# Tuning an antibody against a YdhG-like protein

An aspartate at the end of the target's last helix stood out in the starting complex, held through both its backbone and its charged side chain. The target was a YdhG-like domain-containing protein from Micrococcales, and the binder an antibody Fv. All structures and binding effects here were predicted by computer, not measured in a laboratory.

Target: MASTPVTTYVAGLAPPLREVAERLVEILDAGLEGRDGVMWHGHPVWMDGKTPVAGFKAYSAYVTLMLWQGQRIDDATGRLAGSGSAQMASTKIATVDDIGEATISGWLQAVDDLPAA

Starting binder: VH: EVQLQESGPSLVKPSQTLSLTCSVTGDSVLNGRWSWIRKFPGNKLEYMGYIDSKGSTNYHPSLKSRISITRDTSKNQYYLQLNSVTTEDTATYYCASLHQGVWGAGTTVTVSS VL: DIVLTQSPATLSVTPGDSVSLSCRASQSVHALLHWYQQKSHESPRLLIKYADILASGIPSRFSGSGSGTDFTLSINSVETEDFGMYFCQQLKKTPYTFGGGTKLEIK

Computed backbone of the complex, before any changes:
């Protein structure tokens, strides 16, 4: 469940990024049941204890969705690109029409099913 | 390719414990969520529970007092234990990875005196 | 619990017809819904994952659509091997639940 600081962050975004972020909160809350969305290093992150699982950050033209173990899953769509740390992958989403809810849901389940390091 | 196979008794007496084994090939039982589902006479499907990659379990509330799901990583197996069975527990039992949509062949268990 | 209601209960068609099967959830499951085929004496076979993604090895005549509470499985030009039971399953919230099924039978 997204915390109040996360919903405050999202409410502060300008359209169309606010709508993208609102939709991502819903998708992340649904796909990562039992994990809380918190502000971590200045943007929303869904945490498993102290371990980040997934999150997003808004920039001027898009929202970046990040998966901390995203390089460890199979992505048939090719939309995930390696970024940040050696295991992280991300994708950029400019409008709500760019959101592939089925695809993101599949990514979240695959990452959530990875064994603990 | 992930494959699952159930094994165990086909007949169990009332008040006894039903014990089933699921053998997993093509993936480690440490990965993902591994479920037990049953199909009653009349074709109704019931989710029973899962064990996840962290070893945590989730059980259907109606079964919580008498179900146990465990695993053995060295054998790549996970298990169902259902205590105090009655004739209403007669069903075909499946092991499955529900997020991957992969099911075993199923094993029919009859609870009868 | 999230109730999945499938309609129709039975659908009688001739091979070559195109059909749509409905699954409705009592509350939103977002895209966390799978479709299965189950023929007599077989295990369930995954057709569609996460509402609209075609599973590996499934013919392209199968497709899925929907999100939230209303979902559709479509079969373009039914073939004789397609007759059997079809059911949906939600993965949004435990206990996970299944639809009662639609029987696709030859007319």
């Amino acid at each position: 469940m997204a915390s109040t600081p996360v919903t405050t962050y999202v409410a502060g975004l300008a359209p169309p990024l606010r709508e993208v972020a609102e939709r991502l909160v819903e998708i992340l809350d649904a796909g990562l049941e039992g994990r809380d969305g918190v502000m971590w290093h200045g943007h929303p992150v869904w945490m498993d204890g102290k371990t980040p699982v997934a999150g997003f950050k808004a920039y001027s033209a898009y929202v970046t969705l990040m998966l901390w173990q995203g390089q460890r899953i199979d992505d048939a769509t090719g939309r995930l690109a390696g970024s940040g740390s050696a295991q992280m992958a991300s994708t950029k989403i400019a409008t709500v029409d760019d959101i592939g809810e089925a695809t993101i849901s599949g990514w979240l389940q695959a990452v959530d099913d990875l064994p603990a390091a | 390719e992930v494959q699952l196979q159930e094994s165990g008794p086909s007949l169990v007496k009332p008040s006894q414990t039903l014990s089933l084994t699921c053998s997993v090939t093509g993936d480690s039982v440490l990965n993902g969520r591994w479920s037990w589902i049953r199909k009653f006479p009349g074709n109704k499907l019931e989710y029973m529970g899962y064990i996840d990659s962290k070893g945590s379990t989730n059980y259907h509330p109606s079964l919580k007092s008498r179900i146990s799901i465990t695993r053995d990583t060295s054998k790549n197996q996970y298990y169902l234990q259902l205590n105090s069975v009655t004739t209403e527990d007669t069903a075909t039992y499946y092991c499955a990875s529900l997020h991957q949509g992969v099911w075993g062949a199923g094993t029919t268990v009859t609870v009868s005196s | 619990d999230i109730v999945l209601t499938q309609s129709p209960a039975t659908l009688s068609v001739t091979p070559g017809d195109s059909v749509s099967l409905s699954c409705r959830a009592s509350q939103s499951v977002h895209a966390l819904l799978h479709w299965y085929q189950q023929k007599s004496h077989e295990s369930p076979r995954l057709l569609i994952k996460y509402a609209d993604i075609l599973a590996s090895g499934i013919p392209s005549r199968f497709s899925g659509s929907g999100s939230g509470t209303d979902f559709t499985l479509s079969i373009n030009s039914v073939e004789t091997e397609d007759f059997g039971m079809y059911f949906c399953q939600q993965l949004k919230k435990t206990p996970y639940t299944f639809g009662g099924g639609t029987k696709l039978e030859i007319k």

Numbering runs sequentially along each chain, not by an antibody scheme. Binder residues are labelled heavy or light, and the rest belong to the target.

That aspartate, D113, met heavy G32 and heavy R33, while the light chain lay across the helical surface around A30 and E101 to Q109. Each mutant was built on the running best and compared with it.

## 1. Heavy S53→L

Heavy S53, in CDR-H2, only grazed target residues D112 to P115. In silico, the leucine mutant's affinity fell far below the running best. No reliable binding position emerged, perhaps because leucine was too bulky for this spot.

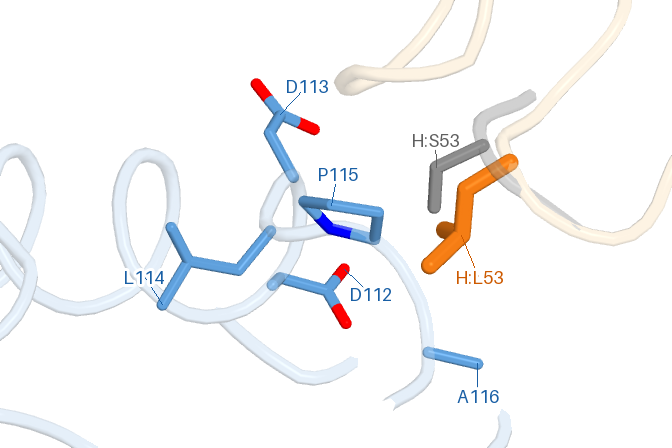
Heavy S53→L overlaid on the earlier pose near target D112 to A116, with the old side chain gray, the new one orange and target residues blue. Here and below, any dashes link polar atoms that lie close in one sampled model; some don't hold up in repeat predictions, and the text doesn't count them.

## 2. Heavy N31→S and heavy S53→P

Heavy N31, in CDR-H1, rested against target P115, and heavy S53 brushed the same stretch. Provided both swaps were present, the binder's hold was predicted to tighten greatly, and this became the running best.

Proline settled against D113, L114 and P115, while serine made only faint contact. Heavy R33 gained hydrogen bonds involving backbone atoms with Q109 and D113, and light H30 left E26. The loops may have seated better, but this mutant could not separate the swaps' contributions.

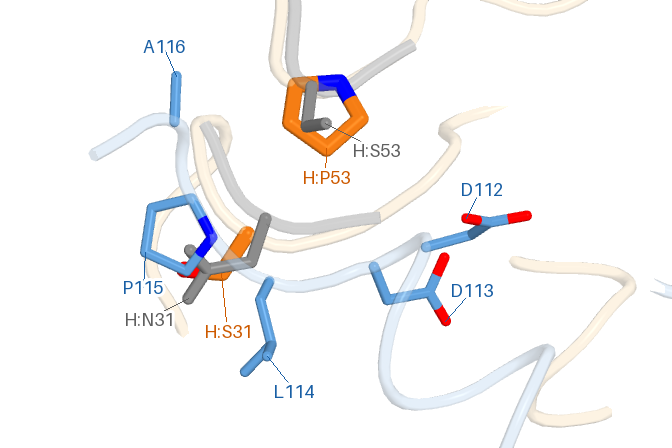
Heavy N31→S and heavy S53→P beside target D112 to A116.

## 3. Light K92→D

Light K92, in CDR-L3, leaned on target A30. With aspartate in place, the modelled binder appeared to underperform the running best by a wide margin. Its placement became uncertain. The swap shortened the side chain and reversed its charge, plausibly inviting repulsion from this acidic site.

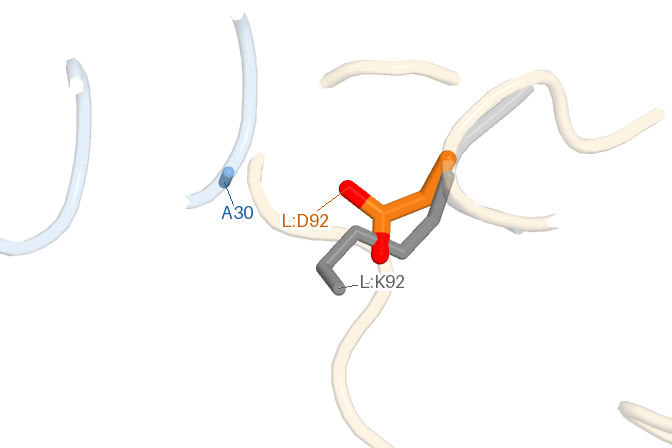
Light K92→D overlaid on the earlier pose near target A30.

## 4. Light I53→M

Light I53, in CDR-L2, sat against target A102. In silico, the methionine mutant's affinity declined sharply. No dependable complex was found. Both residues are hydrophobic, so isoleucine's compact, branched shape may have mattered.

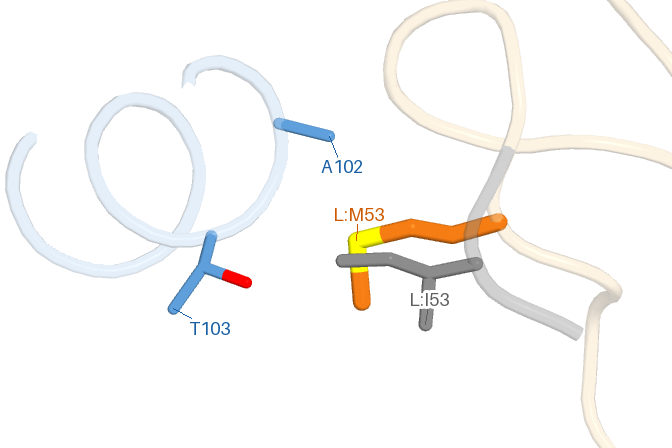
Light I53→M near target A102 and T103.

## 5. Light D52→E

Light D52, also in CDR-L2, scarcely reached target A102. Provided glutamate was present, the hold was expected to tighten, and this became the running best.

Glutamate made firm contact with A102, and light Y50 added contact with S105. Since the charge was unchanged, the extra methylene's reach was the likely benefit.

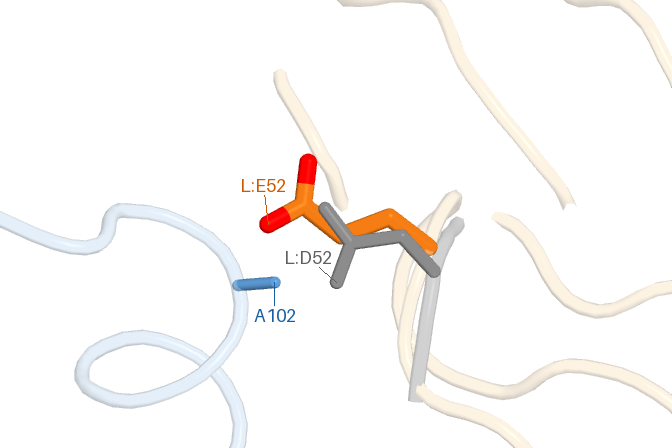
Light D52→E beside target A102.

## 6. Heavy G32→N

Heavy G32 formed a backbone-to-backbone hydrogen bond with target D113. With asparagine in place, the binder appeared to match the running best in predicted affinity, and the swap was not kept.

The backbone bond survived and the new side chain touched D113. However, heavy R33 lost its hydrogen bonds to Q109 and its salt bridge to D113, so gains and losses may have cancelled.

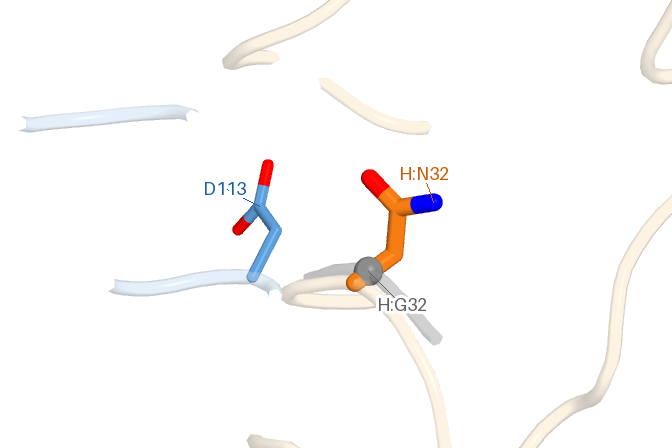
Heavy G32→N beside target D113.

## 7. Heavy G32→R and light Y50→D

Heavy G32 held the backbone of target D113, while light Y50, in CDR-L2, covered A102, S105, G106 and Q109. In silico, the double mutant's affinity dropped steeply.

The model offered no trustworthy arrangement. Replacing a broad aromatic ring with a small acid could have uncovered the helix face, though the arginine may also have contributed.

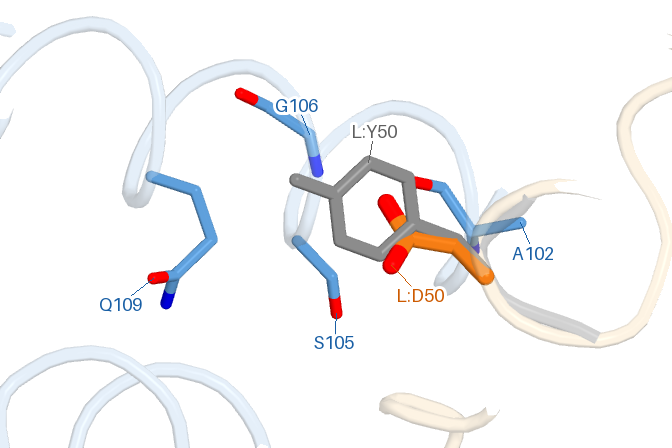
Light Y50→D overlaid on the earlier pose near target A102, S105, G106 and Q109.

## 8. Light A31→N and light L32→D

In CDR-L1, light A31 touched target E101 and hydrogen-bonded to it through the backbone, while light L32 lay against A30 and Q109. Provided both swaps were present, the hold was predicted to loosen severely.

The binder found no convincing position. Burying a charge where leucine had been would probably be costly, but neither swap was tested alone.

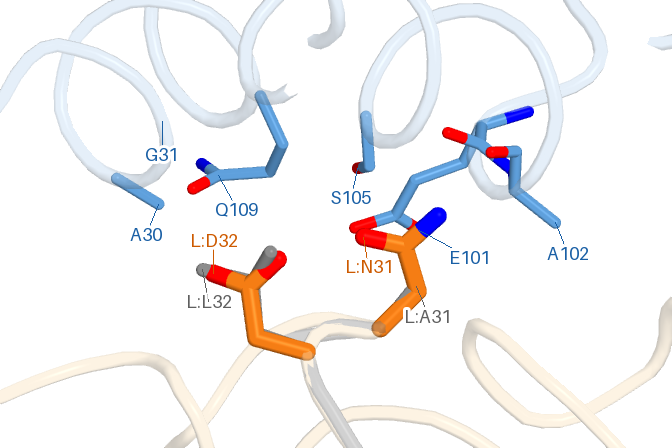
Light A31→N and light L32→D overlaid on the earlier pose near target A30, G31, E101, A102, S105 and Q109.

## 9. Heavy S31→I and light L32→N

In the running best, heavy S31 touched target P115, and light L32 met A30 and Q109. With both swaps in place, the binder appeared to underperform the running best in the prediction.

Isoleucine kept the P115 contact and light A31 gained one with A102, but asparagine only skimmed A30, S105 and Q109. Lost nonpolar contact was a plausible cause, without clearing the isoleucine.

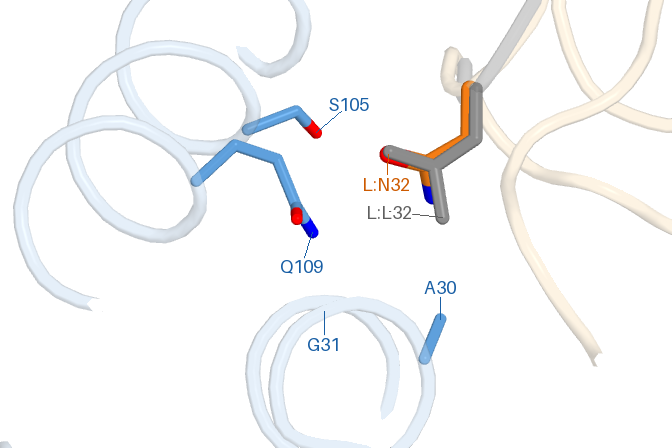
Light L32→N near target A30, G31, S105 and Q109.

## 10. Heavy R33→K

Heavy R33 hydrogen-bonded to target Q109 and D113 and formed a salt bridge with D113. In silico, the lysine mutant's affinity was on par with the running best, and arginine stayed.

Lysine traded that network for a salt bridge with D112. Positive charge near the aspartates seemed to matter more than the exact bonds.

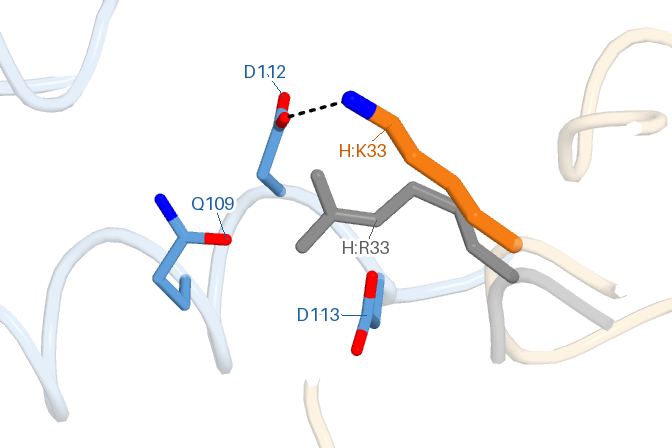
Heavy R33→K beside target Q109, D112 and D113.

## 11. Heavy S31→M

Heavy S31 lay against target P115. Provided methionine was present, the hold was expected to loosen greatly.

Methionine still touched P115, but heavy R33 lost its backbone-mediated hydrogen bonds with Q109 and D113. A larger side chain may have shifted the loop, although similar losses were tolerated in other mutants and did not fully explain the drop.

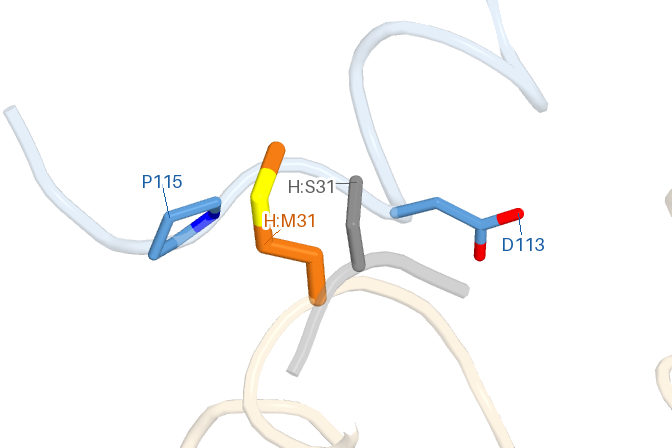
Heavy S31→M near target D113 and P115.

## 12. Heavy P53→S

Heavy P53 rested on target D113 and L114. With the original serine restored, the modelled binder appeared to match the running best, and proline stayed.

Serine hydrogen-bonded to the L114 backbone, while heavy R33 lost hydrogen bonds to Q109 and D113. Either compact residue evidently fitted, which suggested that heavy N31→S supplied much of mutant 2's gain.

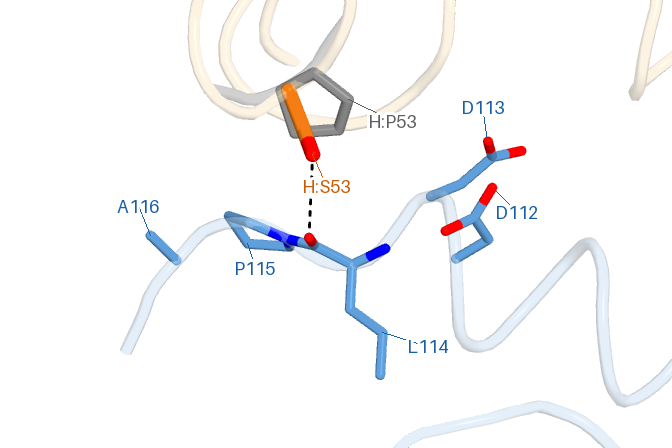
Heavy P53→S beside target D112 to A116.

## 13. Light K92→N

Light K92 lay against target A30. In silico, the asparagine mutant's affinity declined relative to the running best.

Asparagine only brushed A30 and E33. This neutral residue cost less than aspartate had, consistent with lysine contributing both reach and a suitable charge.

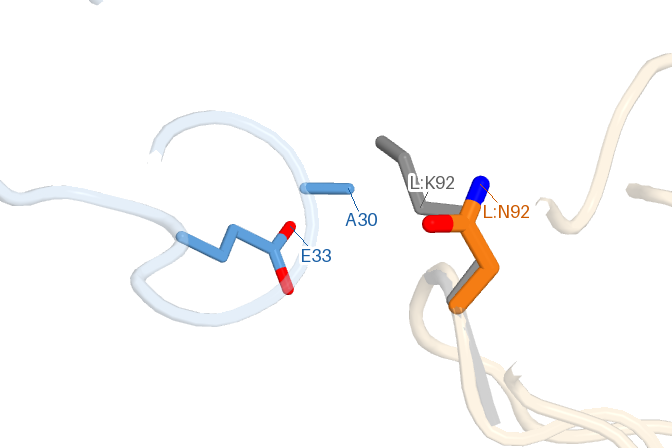
Light K92→N near target A30 and E33.

## 14. Heavy R33→L

Heavy R33 bonded with target Q109 and D113. Provided leucine was present, the hold was predicted to loosen drastically.

No credible binding geometry remained. Unlike lysine, leucine could not pair with the aspartates, which supported a need for positive charge here.

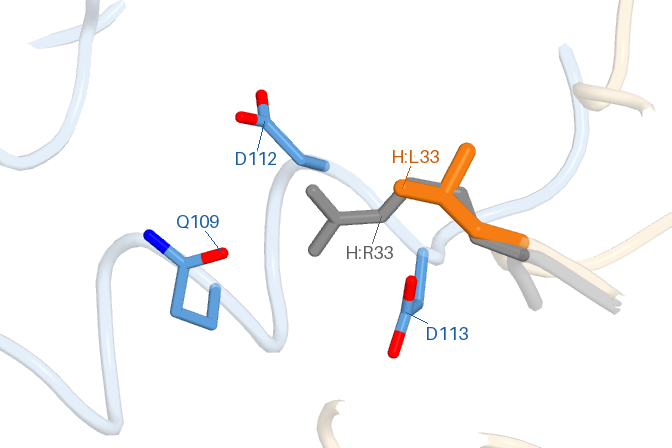
Heavy R33→L overlaid on the earlier pose near target Q109, D112 and D113.

## 15. Heavy G32→R and heavy K54→N

Heavy G32 bonded to the target's D113 backbone, and heavy K54, in CDR-H2, formed a salt bridge with D48. With both swaps in place, the binder appeared to fall short of the running best in predicted affinity.

The new arginine paired with D113, but the backbone bond disappeared and asparagine made no lasting contact. Heavy R33 lost its Q109 bonds and approached the like-charged R35, and heavy S31 left P115. New contacts from light L32 to G31 and light T94 to E33 apparently did not compensate. Either swap could have been responsible.

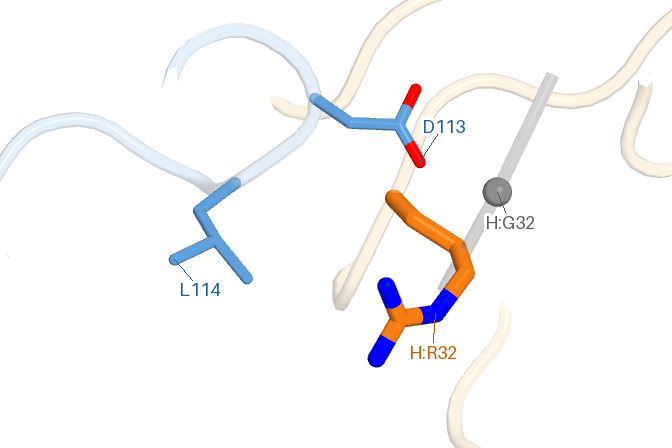
Heavy G32→R beside target D113 and L114.

## 16. Light L32→T

Light L32 nestled against target A30 and Q109. In silico, the threonine mutant's affinity fell far below the running best.

The complex could not be placed with confidence. This isolated swap, in line with mutants 8 and 9, suggested that shorter, more polar residues could not replace leucine's nonpolar bulk.

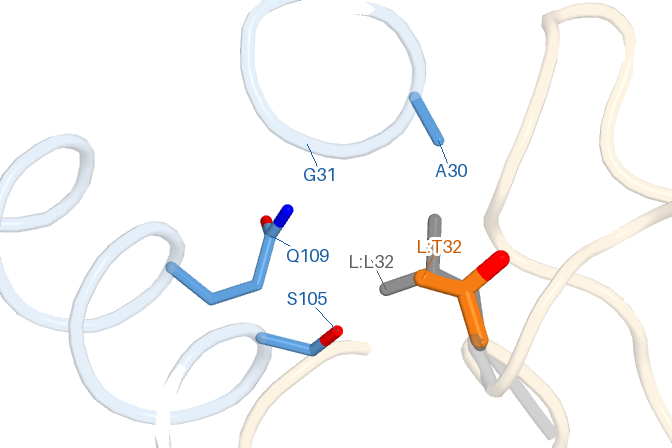
Light L32→T near target A30, G31, S105 and Q109.

## 17. Heavy H99→R

Heavy H99, in CDR-H3, touched target Q109. Provided arginine was present, the hold was predicted to tighten, and this became the running best.

Arginine kept that contact and formed salt bridges with D112 and D113. Heavy R33 also engaged D112, and light L32 reached G31. The added charge pairing probably outweighed heavy R33 losing its Q109 bonds and nearing R35, and heavy S31 leaving P115.

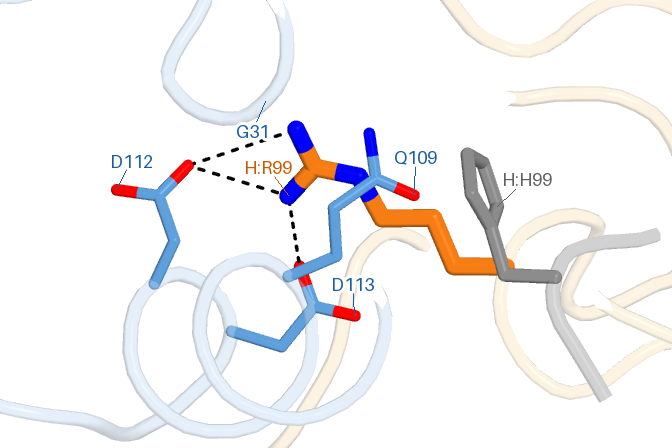
Heavy H99→R with target G31, Q109, D112 and D113.

## What the target wants

The best design overall carried heavy N31→S, heavy S53→P, heavy H99→R and light D52→E. It had a confidently modelled interface and was predicted to bind far better than the start.

Final binder: VH: EVQLQESGPSLVKPSQTLSLTCSVTGDSVLSGRWSWIRKFPGNKLEYMGYIDPKGSTNYHPSLKSRISITRDTSKNQYYLQLNSVTTEDTATYYCASLRQGVWGAGTTVTVSS VL: DIVLTQSPATLSVTPGDSVSLSCRASQSVHALLHWYQQKSHESPRLLIKYAEILASGIPSRFSGSGSGTDFTLSINSVETEDFGMYFCQQLKKTPYTFGGGTKLEIK

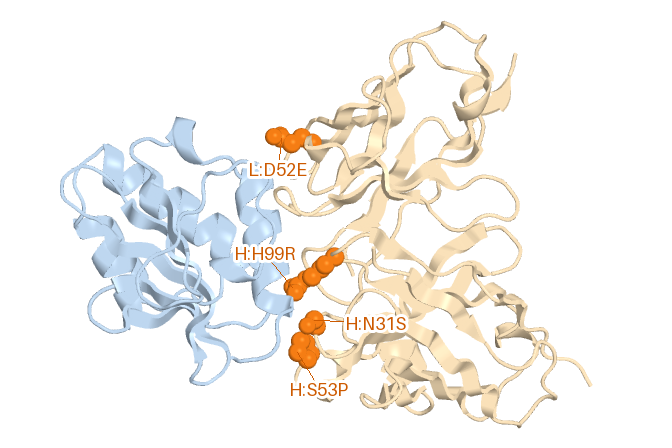
The final complex, with the target pale blue, the binder pale orange and side chains changed from the start as orange spheres.

The predictions favor positive charge facing target D112 and D113: arginine or lysine at heavy 33, and arginine at heavy 99. Nearby, they favor compact residues, namely serine at heavy 31, proline or serine at heavy 53, and glycine or asparagine at heavy 32 to keep the backbone bond to D113. Heavy K54 paired with D48, though its contribution was never isolated.

Across the helices, the predictions favor leucine at light 32 and lysine at light 92 against A30, with glutamate at light 52 and isoleucine at light 53 against A102. Light Y50, changed only alongside another swap, covered the face from A102 to Q109 and looks worth keeping.

The predictions argue against large hydrophobic residues at heavy 31 or 53, losing the charge at heavy 33, short polar residues at light 32 or 92, and methionine at light 53.